# Binder replacements against SepF

The target is cell division protein SepF from a Candidatus Aenigmatarchaeota archaeon.

Target sequence: MFGFFKRKKEEEKKEEEFVEIDESLLSESKKLNVRIESLKNFADTERIQNLIREGNIVFLRIKELKDKDLTELKRSVDKLKKTIIAMNGDIVGIGDDLLVICPSFARIHRG

Starting binder: SSDTLTREEFKRIMSKMFSPSSFEKLSDSVIVAFLAMGAKYKEDGVEQSAEALEKKLSGMSVEEKREYMEKTMKQLGFDDFDLQ

In silico complex, binder last:
Amino acid sequence: MFGFFKRKKEEEKKEEEFVEIDESLLSESKKLNVRIESLKNFADTERIQNLIREGNIVFLRIKELKDKDLTELKRSVDKLKKTIIAMNGDIVGIGDDLLVICPSFARIHRG
Amino acid sequence: SSDTLTREEFKRIMSKMFSPSSFEKLSDSVIVAFLAMGAKYKEDGVEQSAEALEKKLSGMSVEEKREYMEKTMKQLGFDDFDLQ
């Protein structure tokens, strides 16, 4: 019951992991889409939420709105957080300039 | 307004993400987001599945993820990252 084809058990040498992209990482069902957007007013929250529902990852510039109307920024971010969390997505701030918003693809297998 | 990040803008954002105080707190999904954005600067246009990347990352410790990110971004042409 041996493969008798020469068993190809490779020992993983922790030597150098320069294989940054395994050969079989290509998606067969869904291509990863990344969008860069700017949050200019509260109404933009609906547009960003729709992009996430469509499976896009969004890098959202927030500095312009922060500099012009901090109260509106806070309302907008609160709305985004509530919606993104309800969709099992993720939203995180990087510095004070950017939000990174991800759809739920990372949590589907938790079941 | 700009609808793309310049390479230099992305480099500065990654430097903030890779700081010792920030990286530990990033979810695998955010790490996938940065890997995907970095890949857009690659000339050959190799595409990756978000699911495959997250599966790969889920088997790594935080330190292994940092090393993977650093090496991958280096190969994508973003050389001067030093994780502490």
């Amino acid at each position: 019951m041996f493969g008798f084809f020469k068993r190809k058990k490779e020992e993983e040498k922790k030597e150098e992991e320069f294989v940054e992209i395994d050969e079989s990482l290509l998606s067969e069902s869904k291509k990863l889409n990344v969008r860069i957007e700017s949050l200019k007013n509260f109404a933009d929250t609906e547009r960003i939420q729709n992009l996430i529902r469509e499976g896009n990852i969004v890098f959202l510039r927030i500095k312009e709105l922060k500099d012009k109307d901090l109260t509106e920024l806070k309302r907008s971010v609160d709305k985004l957080k509530k919606t993104i969390i309800a969709m099992n997505g993720d939203i995180v701030g990087i510095g004070d300039d950017l939000l990174v918003i991800c759809p739920s693809f990372a949590r589907i297998h938790r079941g | 307004s700009s609808d793309t990040l310049t390479r230099e803008e992305f480099k500065r954002i990654m430097s903030k993400m890779f700081s010792p105080s920030s990286f530990e707190k990033l979810s695998d999904s955010v790490i996938v987001a940065f890997l995907a954005m970095g890949a857009k600067y690659k000339e050959d246009g190799v595409e990756q599945s978000a699911e495959a990347l997250e599966k790969k990352l889920s088997g790594m410790s935080v330190e292994e993820k940092r090393e993977y990110m650093e090496k991958t971004m280096k190969q994508l042409g973003f050389d001067d990252f030093d994780l502490q």

All structures and effects described here are computed, not measured by experiment.

## Round 1

Binder Ala33, in helix 3, rests against target Ile57 and Phe59. What does Ala33Tyr do?

The modelled interface deteriorates, and no reliable placement emerges. The aromatic ring is probably too large for this spot, so alanine stays.

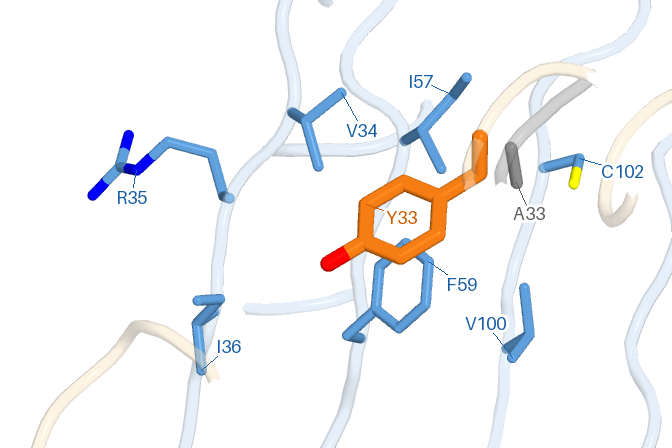
Ala33Tyr overlaid on the earlier pose near target Ile57 and Phe59, with the old side chain gray, the new one orange and target residues blue. These views use one predicted model apiece and draw its polar contacts as dashes; the description keeps to bonds found in a majority of the models.

## Round 2

Binder Ser29, also in helix 3, contacts target Cys102. How does Ser29Leu fare?

Predicted affinity increases greatly, and this becomes the parent sequence. Leucine reaches target Gly89, Asp90, Cys102 and Phe105, probably burying surface that serine leaves open. The binder repositions, and its Lys40 leaves target Val34.

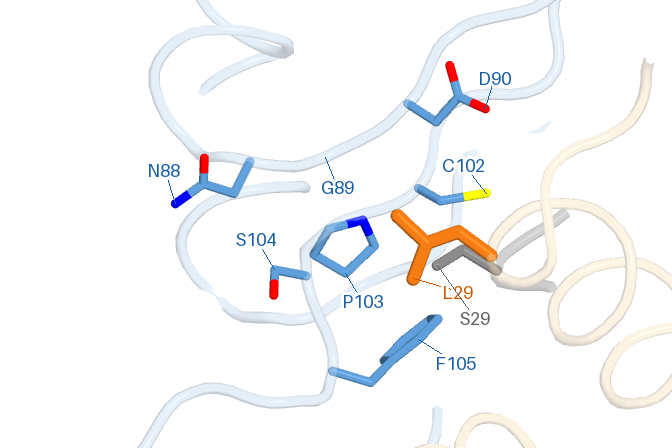
Ser29Leu beside target Gly89, Asp90, Cys102 and Phe105.

## Round 3

Binder loop residue Asp3 lies near the similarly charged target Glu37, while binder Leu29 meets target Gly89, Asp90, Cys102 and Phe105. What follows from Asp3Asn/Leu29Ile?

Predicted affinity is lower, and neither replacement is kept. The binder moves, Asn3 grazes target Ile36 and Glu37, and Ile29 misses target Gly89. Isoleucine's branching near the backbone may fit less well, though the pair leaves the cause uncertain.

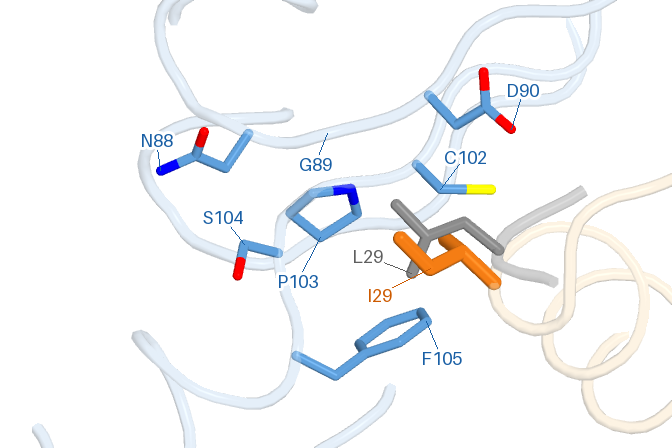
Leu29Ile beside target Asp90, Cys102 and Phe105.

## Round 4

Binder Asp3 again sits near target Glu37, and Gln75 in helix 5 brushes target Phe18. What about Asp3Asn/Gln75Glu?

The pair is predicted to be neutral and is not adopted. The binder's placement changes, Asn3 skims target Ile36 and Glu37, and Glu75 has no lasting partner. Removing the repulsion brings no evident gain, which points tentatively to Leu29Ile in round 3.

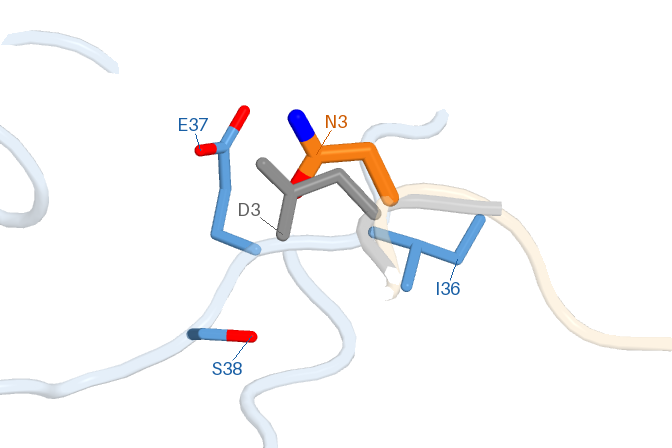
Asp3Asn near target Ile36, Glu37 and Ser38.

## Round 5

Binder Asp44, in a loop, has no consistent contact with the target. Does Asp44Gly matter?

It is predicted to be beneficial and joins the parent sequence. Gly44 makes no lasting contact either, but binder Lys40 regains target Val34, and binder Glu51 meets target Phe105 and forms a salt bridge with Arg107. Glycine's flexibility may let the neighboring helices settle.

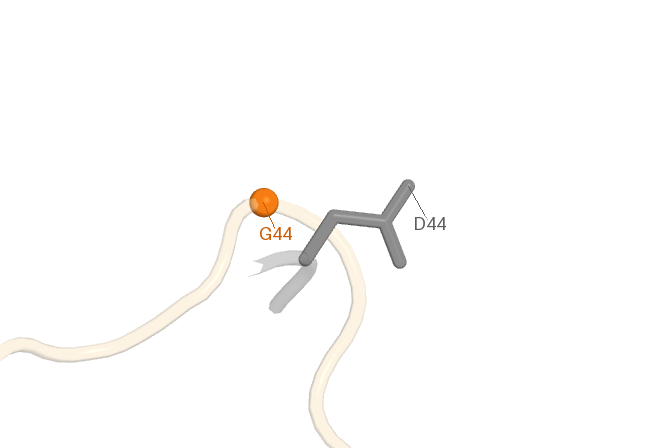
Asp44Gly, with the old binder overlaid on the new pose and no target residue close enough to draw.

## Round 6

Binder Ala36, in helix 3, lies against target Leu32. What happens with Ala36Gln?

Predicted affinity decreases sharply, so alanine remains. Glutamine contacts target Val34 instead and the binder is displaced: its Val30 loses target Asp90, and its Ala50 and Glu51 lose target Phe105. A long polar side chain seems ill suited to this close hydrophobic contact.

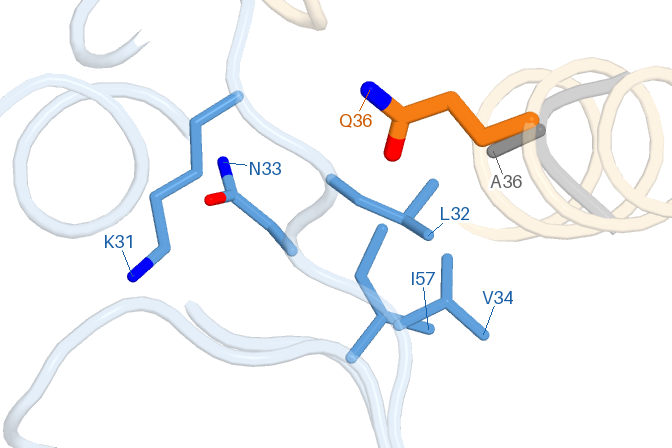
Ala36Gln near target Leu32 and Val34, with the old binder overlaid on the new pose.

## Round 7

Binder Met37, in helix 3, spans target Val34, Ile36 and Phe59. What is the effect of Met37Leu?

The modelled interface deteriorates badly, and methionine is retained. Leucine misses target Ile36. Binder Ala33 gains target Phe59, but binder Glu51 loses its salt bridge to target Arg107. Methionine's flexible, unbranched chain may follow this surface better.

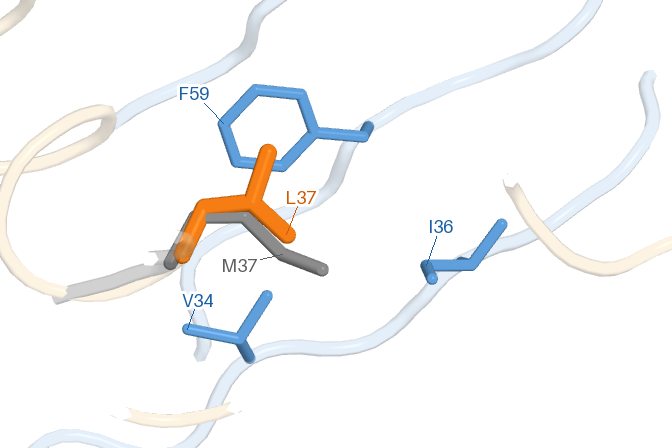
Met37Leu beside target Val34, Ile36 and Phe59.

## Round 8

Binder Lys16, in helix 1, grazes target Gly95, and binder loop residue Ser49 skims target Glu28 and Lys30. How does Lys16Glu/Ser49Glu compare?

Predicted affinity is much lower, and both are discarded. Glu16 hydrogen-bonds to the target's Gly95 backbone and Glu49 contacts target Ser29, while binder Glu51 loses target Phe105. Added negative charge near acidic target residues may be costly, but neither replacement is isolated.

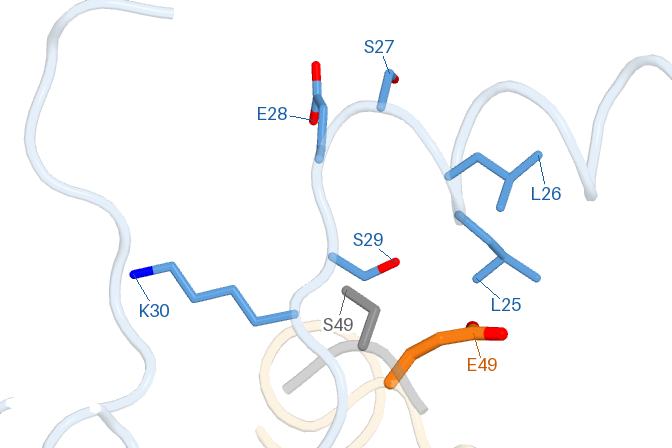
Ser49Glu near target Glu28, Ser29 and Lys30.

## Round 9

Binder Ala36 contacts target Leu32, and Glu54 in helix 4 brushes target Phe105 and Ala106. What comes of Ala36Gly/Glu54Ser?

The pair is predicted to be strongly deleterious and is dropped. Gly36 only skims target Leu32 and Val34, and Ser54 has no stable partner. As the binder moves, its Val30 loses target Asp90 and its Ala50 loses target Leu32. Lost packing or a helix loosened by glycine could be responsible.

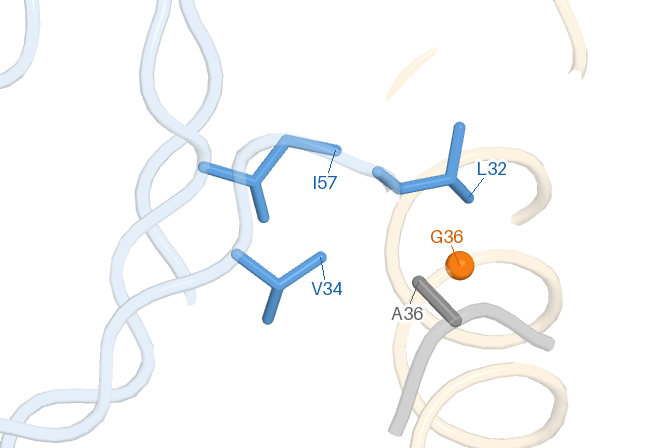
Ala36Gly near target Leu32, Val34 and Ile57.

## Round 10

Binder Leu76, in helix 5, makes no persistent target contact. What does Leu76Val change?

The modelled interface deteriorates severely, with no trustworthy placement, so leucine stays. Target contacts do not explain this; valine may disturb the binder's own fold.

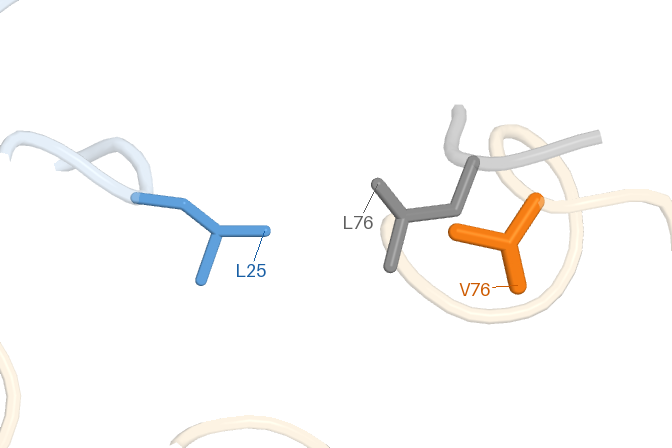
Leu76Val overlaid on the earlier pose near target Leu25.

## Round 11

Binder loop residue Gln48 lightly contacts target Lys30 and Leu32. How does Gln48Arg fare?

It is predicted to be highly deleterious and is set aside. The complex cannot be modelled reliably, so any reason is speculative, but a long cationic side chain may sit poorly near target Lys30.

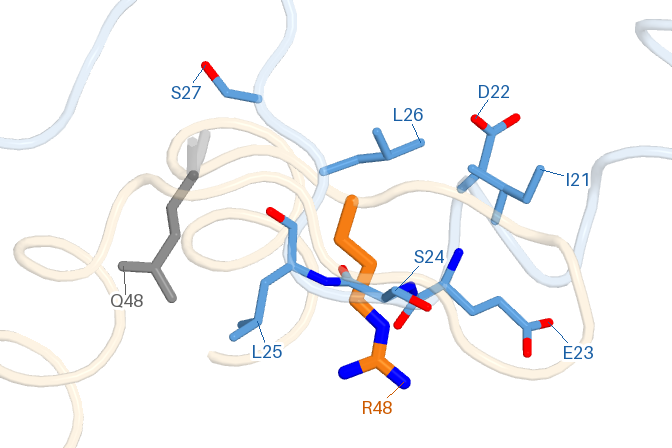
Gln48Arg overlaid on the earlier pose near target Ile21 through Ser27.

## Round 12

Binder Glu24, in helix 2, has no regular target partner, while Glu54 grazes target Phe105 and Ala106. What results from Glu24Ser/Glu54Leu?

Predicted affinity is higher, and both enter the parent sequence. Leu54 settles against target Phe105 as binder Glu51 leaves it, and Ser24 makes no lasting contact. Hydrophobic cover for the ring is a plausible reason, though the two effects are not separated.

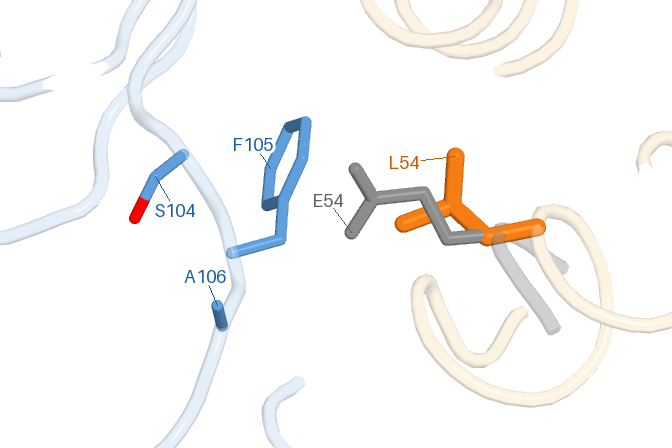
Glu54Leu beside target Ser104, Phe105 and Ala106.

## Round 13

In the updated parent sequence, binder Ala36 still contacts target Leu32. What does Ala36Gln do here?

Predicted affinity again decreases steeply, and alanine stays. Glutamine keeps target Leu32, but the binder is repositioned. Its Val30 and Ala33 gain target Val100 and Phe59, respectively, while its Leu29 loses target Gly89, and both Leu29 and Val30 lose target Asp90. The extra bulk probably unseats helix 3.

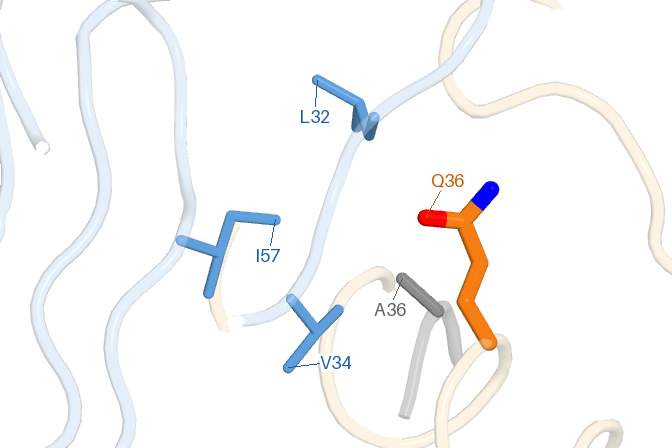
Ala36Gln beside target Leu32, Val34 and Ile57.

## Round 14

Binder Met37 still touches target Val34, Ile36 and Phe59. How does Met37Leu fare in this background?

Predicted affinity is far lower, and the replacement is rejected. Leucine keeps all three partners this time, and binder Ala33 gains target Phe59. However, binder Ile13 loses target Ile94, and binder Asp3 approaches the acidic target Glu37. Side-chain shape thus seems to matter more than reach alone.

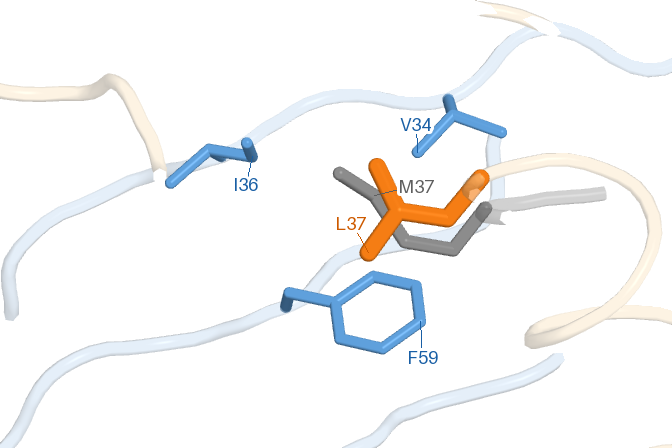
Met37Leu near target Val34, Ile36 and Phe59.

## Round 15

Binder Ser2, in the N-terminal loop, skims target Ile36, Glu37, Ser38 and Arg61. What is the effect of Ser2Arg?

It is predicted to be neutral, leaving the parent sequence unchanged. Arginine merely brushes target Ile36, Ser38 and Arg61, probably remaining mostly in solvent.

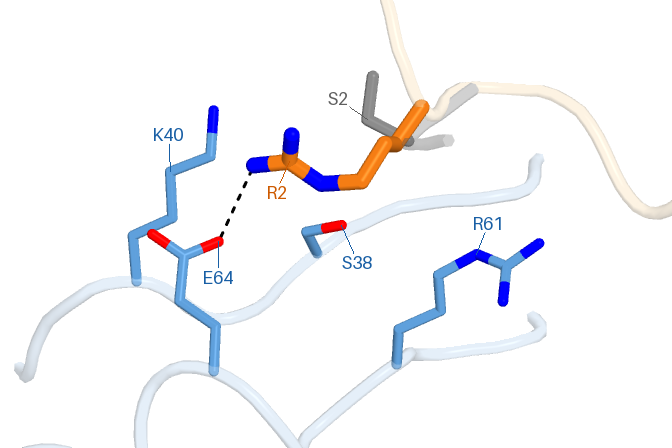
Ser2Arg near target Ser38, Lys40, Arg61 and Glu64.

## Round 16

Binder Lys16 grazes target Ile94 and Gly95, and binder Gln48 now rests against target Leu32. What follows from Lys16Tyr/Gln48Pro?

The modelled interface deteriorates greatly, and neither is kept. Tyr16 only brushes target Gly95, Pro48 has no lasting partner, and binder Phe34 loses target Val100. Proline may distort the loop, although tyrosine could also contribute.

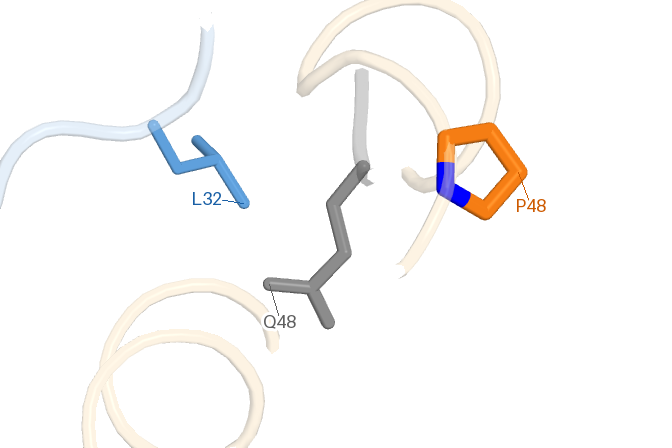
Gln48Pro near target Leu32.

## What this target wants

The best design carries Glu24Ser/Ser29Leu/Asp44Gly/Glu54Leu. Its interface is modelled with confidence, and its predicted affinity is much higher than the starting binder's.

Final binder: SSDTLTREEFKRIMSKMFSPSSFSKLSDLVIVAFLAMGAKYKEGGVEQSAEALLKKLSGMSVEEKREYMEKTMKQLGFDDFDLQ

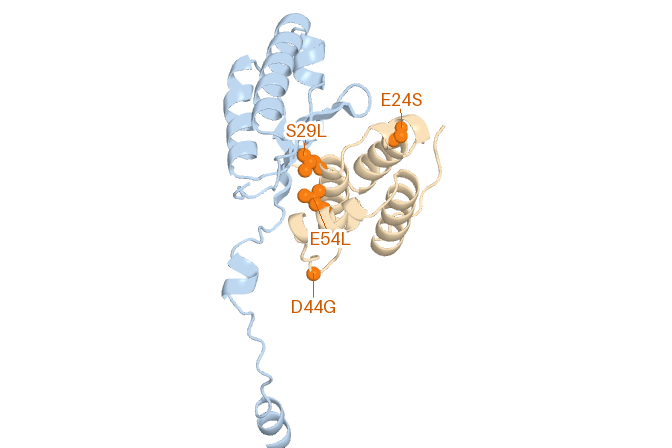
The final complex, with the target pale blue, the binder pale orange and side chains that differ from the start as orange spheres.

The predictions favor a binder whose helix 3 lies closely along the target's hydrophobic strands. In that helix, they favor leucine at 29 against target Cys102 and Phase105's neighborhood of Gly89 and Asp90, small alanines at 33 and 36 against target Ile57 and Leu32, and flexible methionine at 37 across target Val34, Ile36 and Phe59. Binder Val30, Val32 and Phe34, never varied, extend this hydrophobic face.

Around it, the models favor hydrophobic cover for target Phe105 from binder Ala50 and Leu54, with Gly44 and Gln48 in the preceding loop. Binder Thr4 and Glu9 make polar links to target Arg61, and binder Ser27 to target Asp90, though these are untested. The predictions argue against bulk at binder positions 33 and 36, leucine at 37, arginine at 48 and valine at 76. Evidence against Ile29, Gly36, Pro48, Glu49, Ser54 and either replacement of Lys16 comes only from pairs.